# Shaping a minibinder against an Actinomycetota toxin

The target is a toxin from Actinomycetota, or possibly one domain of it.

Target sequence: MELSEAPIWASARRHGVDDADIRHVLRNFFATADDRVDDDVTLFLGADRAGNLVEVGVLDTDEGPVIIHAMRGRIERFFPLRG

Starting sequence of the 72-residue minibinder: MRLIVTVEVPPGEVRLAAVVPPENAEETARDALRALKRSFSEAGIRGVRIRVYVQDDDGQTFMRLEFEELAA

Folding the sequences together gives this model.
């Protein structure tokens, strides 16, 4: 199963990112990071179809990946500027 | 294939890398440049240089995109 076709949980819709944009990010991400709190969660950084930065969180479960988080990202998370 | 993104914002530089499917590499590189240009502009961060490289598994670059914003 393609990562972009994983089930999307309600928690991933909480911040108003459309399902299609979530799936677009997972097909076209350009950075990844492990979640600091949950080792089973991987964060993917990409762009939505309108060109906004979006981070998508995917939980790895015994039954496959599940999309649990998505929101428009701020660059500071991946580019710690003025640090 | 790997996608390497470097961003220079004097005095610093940040480098990110991701393994990408070969069939998506060019689209992903263009998306990265477009989205980062927009995000830095919206954040009011000026004078950036963004470089995006697509490399094969041997580390050879076959595609490079670049954007440099004039310093205010």
């Amino acid at each position: 199963m393609e990562l972009s076709e994983a089930p999307i949980w309600a928690s991933a819709r909480r911040h108003g990112v459309d399902d299609a944009d979530i799936r677009h990010v997972l097909r076209n991400f350009f950075a990844t990071a492990d979640d600091r709190v949950d080792d089973d969660v991987t964060l993917f950084l990409g762009a939505d179809r309108a060109g906004n930065l979006v981070e998508v969180g995917v939980l790895d479960t015994d039954e496959g990946p599940v999309i649990i988080h998505a929101m428009r990202g701020r660059i500071e998370r991946f580019f710690p500027l003025r640090g | 294939m790997r996608l390497i993104v470097t961003v220079e914002v004097p005095p610093g530089e940040v480098r990110l890398a991701a393994v990408v499917p070969p069939e998506n590499a060019e689209e992903t590189a263009r998306d990265a440049l477009r989205a980062l240009k927009r995000s830095f502009s919206e954040a009011g961060i000026r004078g950036v240089r963004i470089r995006v490289y697509v490399q094969d598994d041997d580390g050879q670059t076959f595609m490079r995109l670049e954007f440099e914003e004039l310093a205010a």

The site on the target combines hydrophobic strand residues, including Phe30 and Leu53, with loop residues such as Phe29, Ile75, Phe79 and Leu81. Its His24, Arg27, Asn28 and Asn52 offer polar groups. The binder meets this surface mainly through its first two strands and its first helix.

All structures and binding changes here come from a computational model rather than from measurement. Each design adds binder mutations to the running best, initially the starting sequence.

## The helix and its neighbouring strand

Swapping in p.Asn24Gln and p.Glu27Gln is predicted to leave binding about as good as before. Early in the binder's helix, Asn24 hydrogen-bonds to the backbone of target Arg27, whereas the longer glutamine only grazes Arg27 and Asn28. Binder position 27 gives up its faint contacts, while binder Leu16 gains target Phe78, perhaps offsetting the losses. Neither mutation is kept.

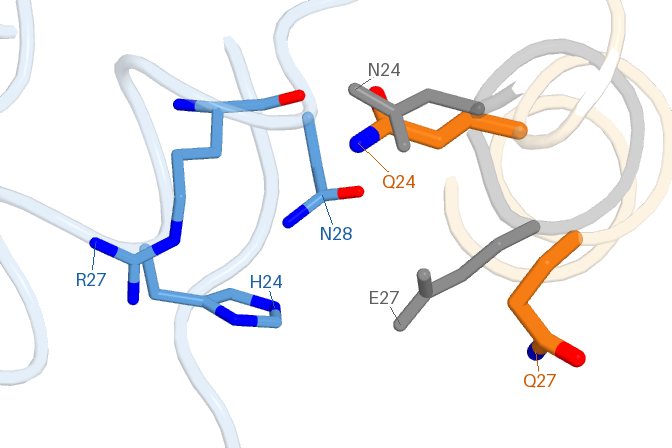
The p.Asn24Gln and p.Glu27Gln mutations, with old side chains gray, new ones orange, and target His24, Arg27 and Asn28 blue. Each close-up shows one of several predicted models, with close polar atoms joined by dashes; the text follows the consensus of the predictions, so the two can differ.

Engineered into the running best, p.Arg34Phe and p.Phe40Trp tighten predicted binding. On the binder's helix, Arg34 has no steady partner, but phenylalanine rests on target Gly51, where the lack of a side chain can let a ring approach the backbone. Binder Trp40 retains target Ile75 while releasing Phe79 and Leu81, which also lose other binder contacts. The new packing may outweigh these losses, although the two effects cannot be separated. Both mutations are carried forward.

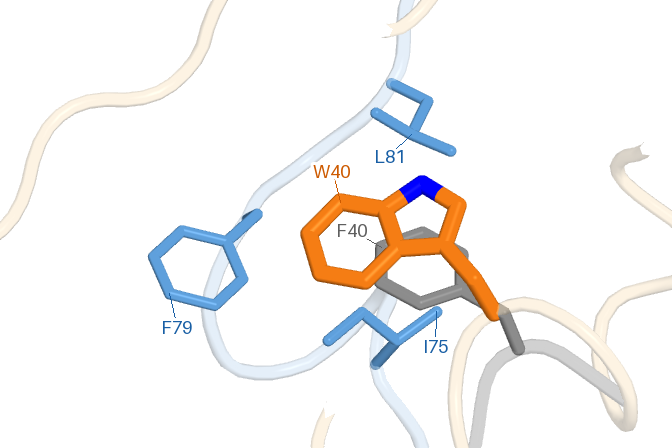
The p.Phe40Trp mutation beside target Ile75, Phe79 and Leu81.

The predicted result of p.Asp31Glu, p.Ala32Tyr and p.Phe34Tyr is much poorer binding. In the running best, these helix positions respectively hydrogen-bond to target His24, lie against Phe30 and cover Gly51. The variant cannot be placed reliably, so its contacts are unknown. One plausible cause is that tyrosine overfills the space between the helix and target Phe30. The design is set aside.

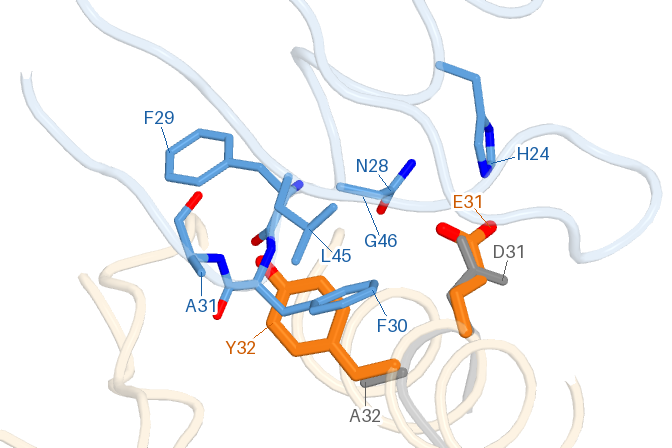
The p.Ala32Tyr and p.Asp31Glu mutations, laid onto the earlier pose near target His24, Asn28 and Phe30.

In terms of modelled binding, combining p.Ala18Thr, p.Ala35Leu, p.Leu36Ile and p.Ala43Lys is a large step backward. Before mutation, binder Ala18 on the second strand meets target Phe29 and Phe30, and binder Ala35 and Leu36 share target Leu53. Binder Ala43 is peripheral. No dependable arrangement emerges for the variant, possibly because added bulk and altered branching disrupt a close fit. The running best stands.

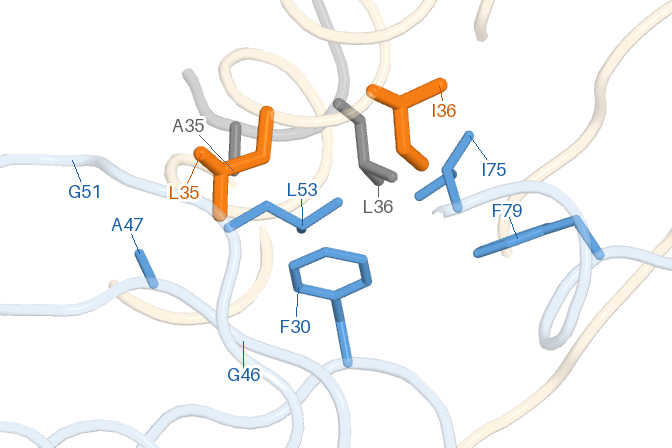
The p.Ala35Leu and p.Leu36Ile mutations with target Phe30, Leu53, Ile75 and Phe79.

Introducing p.Leu16Thr, p.Asp31Ser and p.Trp40Tyr is expected to make a far weaker binder. Each shrinks a contacting side chain: binder Leu16 touches target Ala31 and Phe79, binder Asp31 bonds to target His24, and binder Trp40 leans on target Ile75. Reduced hydrophobic cover and shorter polar reach could both contribute, but the variant's placement is too uncertain to tell. None is retained.

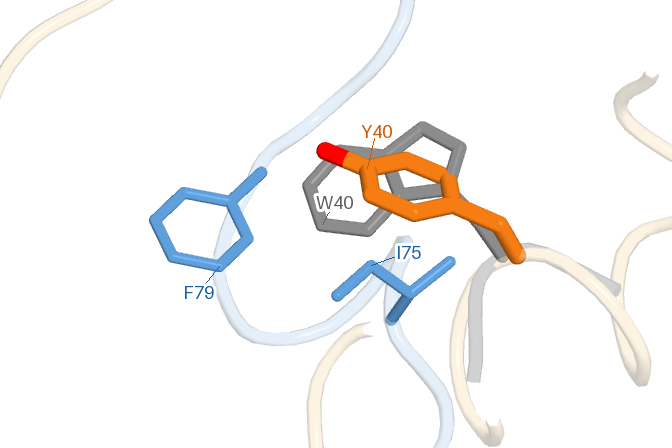
The p.Trp40Tyr mutation, laid onto the earlier pose beside target Ile75 and Phe79.

Built into the running best, p.Asn24Gln, p.Ser39Leu and p.Glu42Trp loosen computed binding. Binder Leu39 adds target Phe79 to the serine's partners, Leu53 and Ile75, but binder Trp40 shifts from target Ile75 to Leu81, and the new tryptophan at 42 finds no lasting contact. Binder positions 24 and 38 lose their hydrogen bonds to the target backbone, which may cost more than the added packing returns. The mutations are dropped.

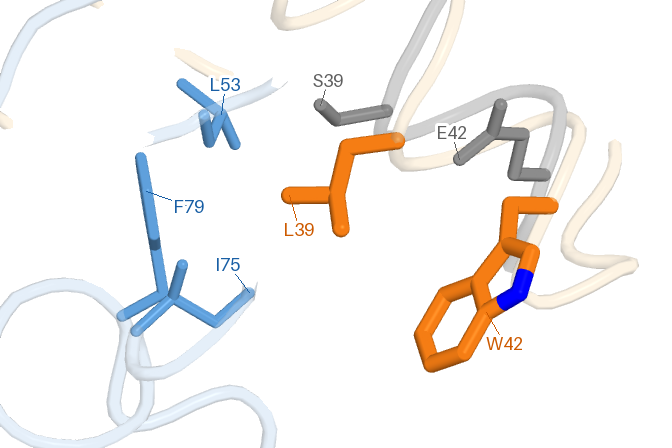
The p.Ser39Leu and p.Glu42Trp mutations with target Leu53, Ile75 and Phe79.

## The second strand, its loop and the polar contacts

For p.Ala17Glu, p.Val20Pro and p.Arg38Lys, the prediction is improved binding. Binder Glu17, like the alanine, only brushes the target. Pro20 also makes little contact, but its loop neighbour Pro21 now settles against target Arg27. Binder Lys38 keeps the arginine's hydrogen bond to target Asn52 and loses the one to the Ala50 backbone, while binder Ala35 slips off target Leu53. Proline restricts backbone motion, so a better-organised loop is one possible explanation. All three mutations join the running best.

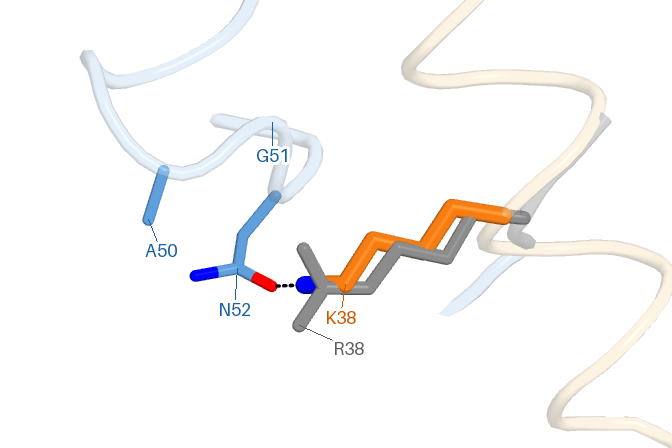
The p.Arg38Lys mutation beside target Ala50, Gly51 and Asn52.

In predicted affinity, the design with p.Leu16Met, p.Phe34Trp and p.Ala43Tyr falls behind the running best. Binder Met16 adds target Phe78, binder Tyr43 reaches target Leu81, and binder Glu17 forms a backbone hydrogen bond with target Thr32. However, binder Trp34 scarcely meets target Gly51, and binder Pro21, Asn24 and Glu27 lose contacts with target Arg27 and Asn28. The gains apparently fail to cover these losses, and the design is discarded.

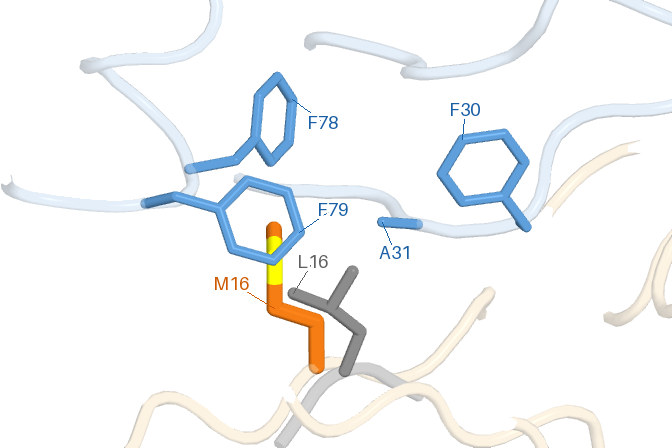
The p.Leu16Met mutation among target Phe30, Ala31, Phe78 and Phe79.

Swapping in p.Ala18Glu and p.Asp31Asn is predicted to weaken the binder greatly. Binder Glu18 abandons the alanine's packing against target Phe29 and Phe30, rings that are poor partners for a carboxylate. Binder Asn31 resembles aspartate in shape but lacks its charge, and the hydrogen bond to target His24 disappears. Contacts with target Arg27 and Asn28 are also disturbed. Either mutation could be responsible, and neither is kept.

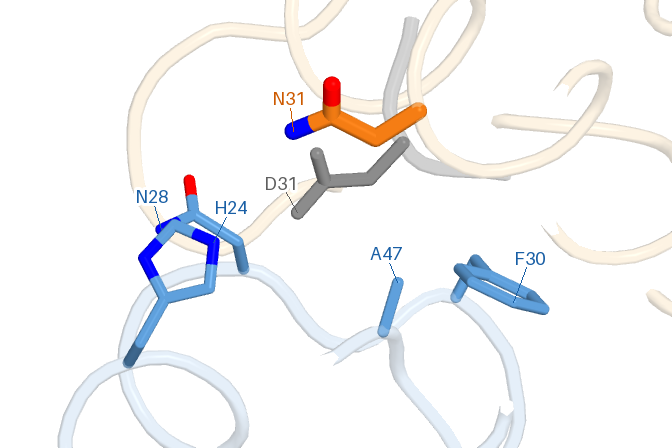
The p.Asp31Asn mutation with target His24, Asn28, Phe30 and Ala47.

Added to the running best, p.Asn24Leu, p.Ala32Leu and p.Ile45Val sharply loosen modelled binding. No trustworthy complex results. Leucine cannot reproduce the side-chain hydrogen bond from binder Asn24 to target Arg27, and at binder position 32 it may crowd target Phe30, as proposed for tyrosine. Binder Ile45, in a loop, has only a glancing contact with target Leu81 to lose. The running best is unchanged.

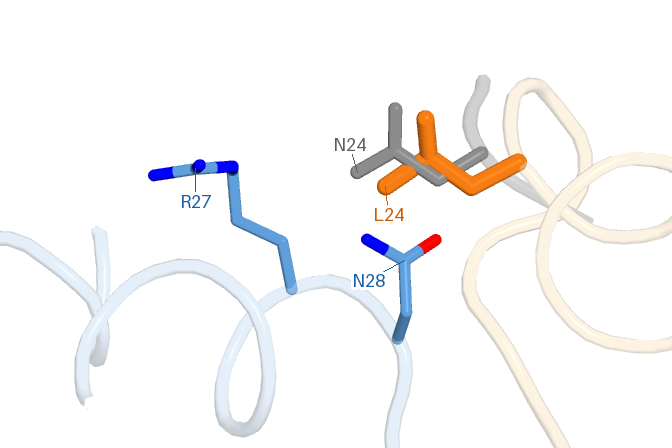
The p.Asn24Leu mutation beside target Arg27 and Asn28.

## The sheet and the ends of the helix

The computed result of p.Leu3Val, p.Gly12Gln, p.Asn24His and p.Gln55Leu is greatly improved binding. Binder His24 trades the asparagine's hydrogen bond for packing against target Arg27 and Asn28, a polar surface that may suit its flat, polar ring. On the binder's first strand, Val3 largely withdraws from target Phe30 as Val5 engages it. Binder Val7 gains target Phe79 and binder Pro20 gains target Phe29, although binder Ser39 loses target Ile75.

Binder Gln12 merely skims target Leu81, and binder Leu55 makes no steady contact, so the interface says little about their roles. No single mutation can take the credit, and all four are carried forward.

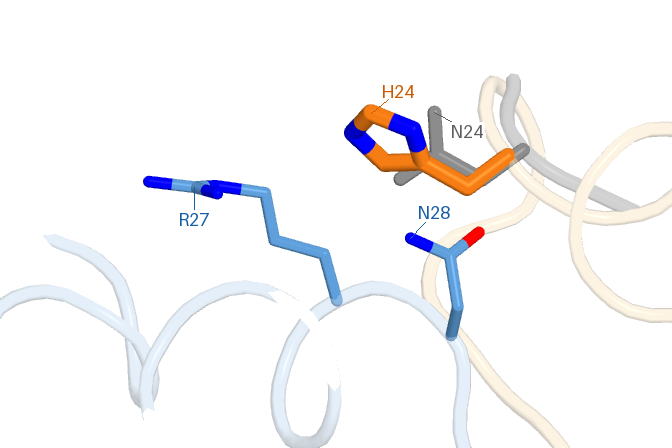
The p.Asn24His mutation beside target Arg27 and Asn28.

In terms of predicted binding, p.His24Gln, p.Lys38Arg and p.Trp40Phe together are a major setback. Binder Gln24 holds target Asn28 but releases Arg27, and binder Phe40 exchanges target Arg82 for Leu81. Binder Arg38 recovers its hydrogen bond to target Ala50, yet binder Val5, Ala18 and Pro20 each lose a contact along target residues 29 to 31. That packing may matter more than the restored bond. The design is not adopted.

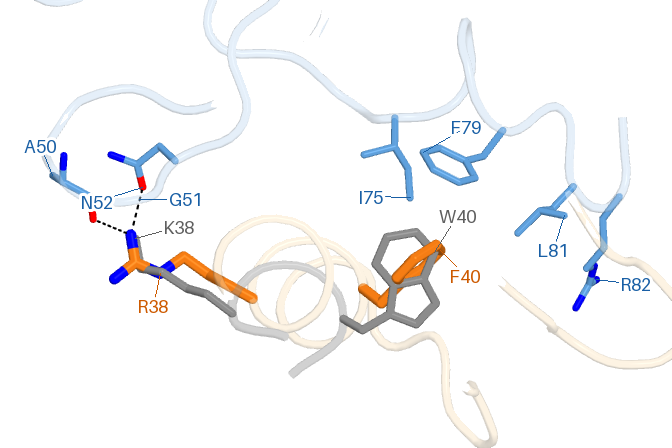
The p.Trp40Phe and p.Lys38Arg mutations with target Ala50, Asn52, Ile75, Phe79, Leu81 and Arg82.

Introducing p.Val3Phe, p.Ala18Lys, p.Glu27Asp and p.Phe34Tyr is expected to leave a much weaker binder. Binder Phe3 finds no stable partner, while binder Tyr34 still covers target Gly51. The shorter Asp27 of the binder no longer reaches target His24 and Asn28. Binder Lys18 keeps target Phe29 and Phe30 but loses Ala31, and both nearby binder prolines leave target Phe29, suggesting that lysine's bulk displaces their loop. These mutations are left behind.

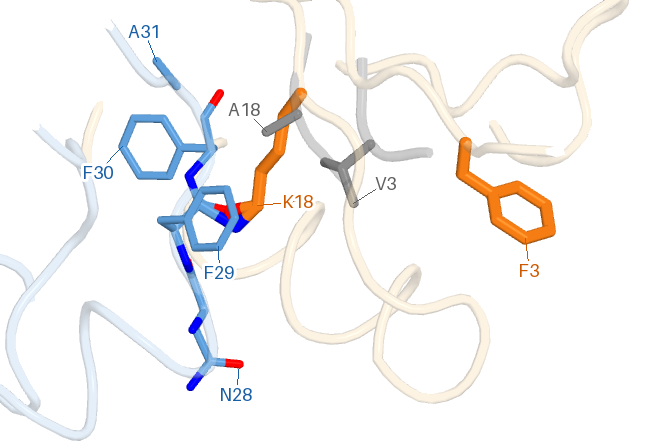
The p.Ala18Lys and p.Val3Phe mutations with target Asn28, Phe29, Phe30 and Ala31.

Engineered into the running best, p.Val5Trp and p.Glu17Leu severely loosen predicted binding. In the binder's sheet, Val5 sits against target Phe30, whereas Glu17 has only marginal contacts. The variant has no convincing placement. Tryptophan may be too large for the valine's space, though an effect of the leucine cannot be excluded. Neither is retained.

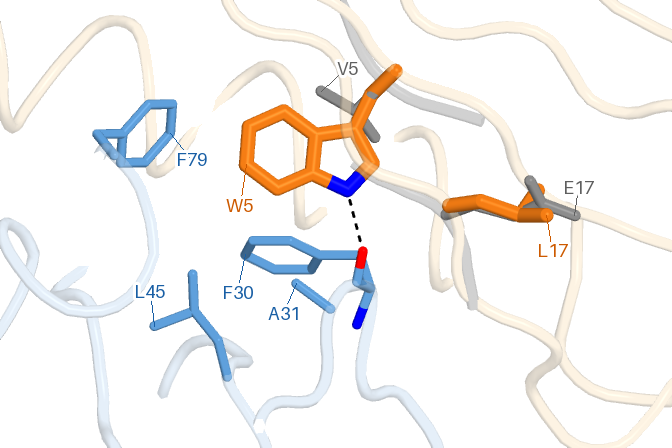
The p.Val5Trp and p.Glu17Leu mutations near target Phe30, Ala31, Leu45 and Phe79.

## The loop and the helix face

For p.Pro21Val and p.Lys38Gln, the prediction is far poorer binding. Binder Val21 preserves the contact with target Arg27, but both it and binder Pro20 lose target Phe29. Binder Gln38 still hydrogen-bonds to target Asn52 and adds the Gly51 backbone, while binder Ser39 and Trp40 lose interactions with target Arg82. Again, an extra hydrogen bond seems insufficient to offset losses elsewhere. The running best stands.

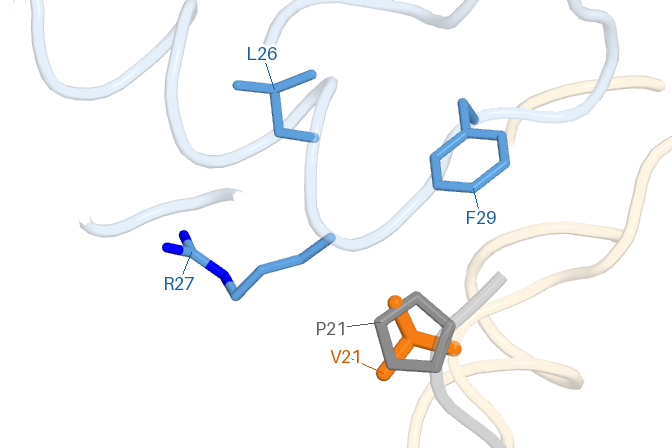
The p.Pro21Val mutation beside target Leu26, Arg27 and Phe29.

In modelled affinity, combining p.Val7Tyr, p.Asp31Ala and p.Ala35Val is a large step backward. The binder docks differently. Its position 7 moves from target Phe79 to a hydrogen bond with the Gly51 backbone, and its position 35 moves from target Leu53 to Asn28, Phe29 and Phe30. Binder Ala31 lacks the aspartate's bond to target His24. Removing that polar link while enlarging two packed side chains probably disfavors the earlier orientation. The design is set aside.

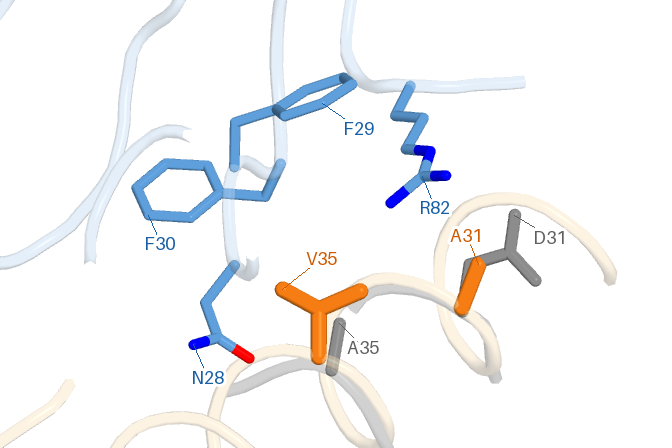
The p.Ala35Val and p.Asp31Ala mutations near target Asn28, Phe29, Phe30 and Arg82, with the old binder laid onto the new pose.

## The whole interface

The best design overall carries p.Leu3Val, p.Gly12Gln, p.Ala17Glu, p.Val20Pro, p.Asn24His, p.Arg34Phe, p.Arg38Lys, p.Phe40Trp and p.Gln55Leu. Its interface is modelled with confidence, and its predicted binding is far better than that of the start.

Its sequence: MRVIVTVEVPPQEVRLEAVPPPEHAEETARDALFALKKSWSEAGIRGVRIRVYVLDDDGQTFMRLEFEELAA

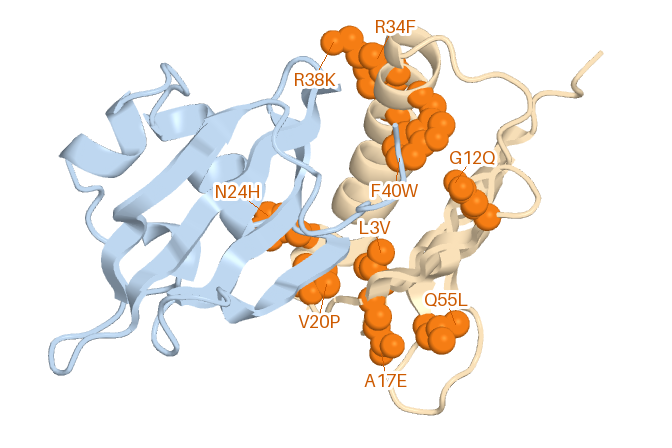
The whole final complex, with the target pale blue, the binder pale orange and side chains that differ from the start as orange spheres.

The predictions favor a close hydrophobic fit around target Phe29, Phe30, Leu53 and Phe79. The binder supplies it with valines at 5, 7 and 14, leucines at 16 and 36, prolines at 20 and 21, and small alanines at 18, 32 and 35. They also favor three binder rings: His24 against target Arg27 and Asn28, Phe34 over target Gly51, and Trp40 against target Ile75, Phe79 and Arg82. Hydrogen bonds complete the interface, joining binder Thr28, Asp31, Lys38 and Ser39 to target Asn28, His24, Asn52 and Arg82, respectively.

The main changes to avoid are enlarging those three alanines and replacing binder Asp31, since every design that does either is predicted to bind far more weakly. Those mutations always come with others, so their individual costs remain inferences. More broadly, the predictions favor preserving the fit along target Arg27 to Phe30 over adding bulk or a hydrogen bond at its expense.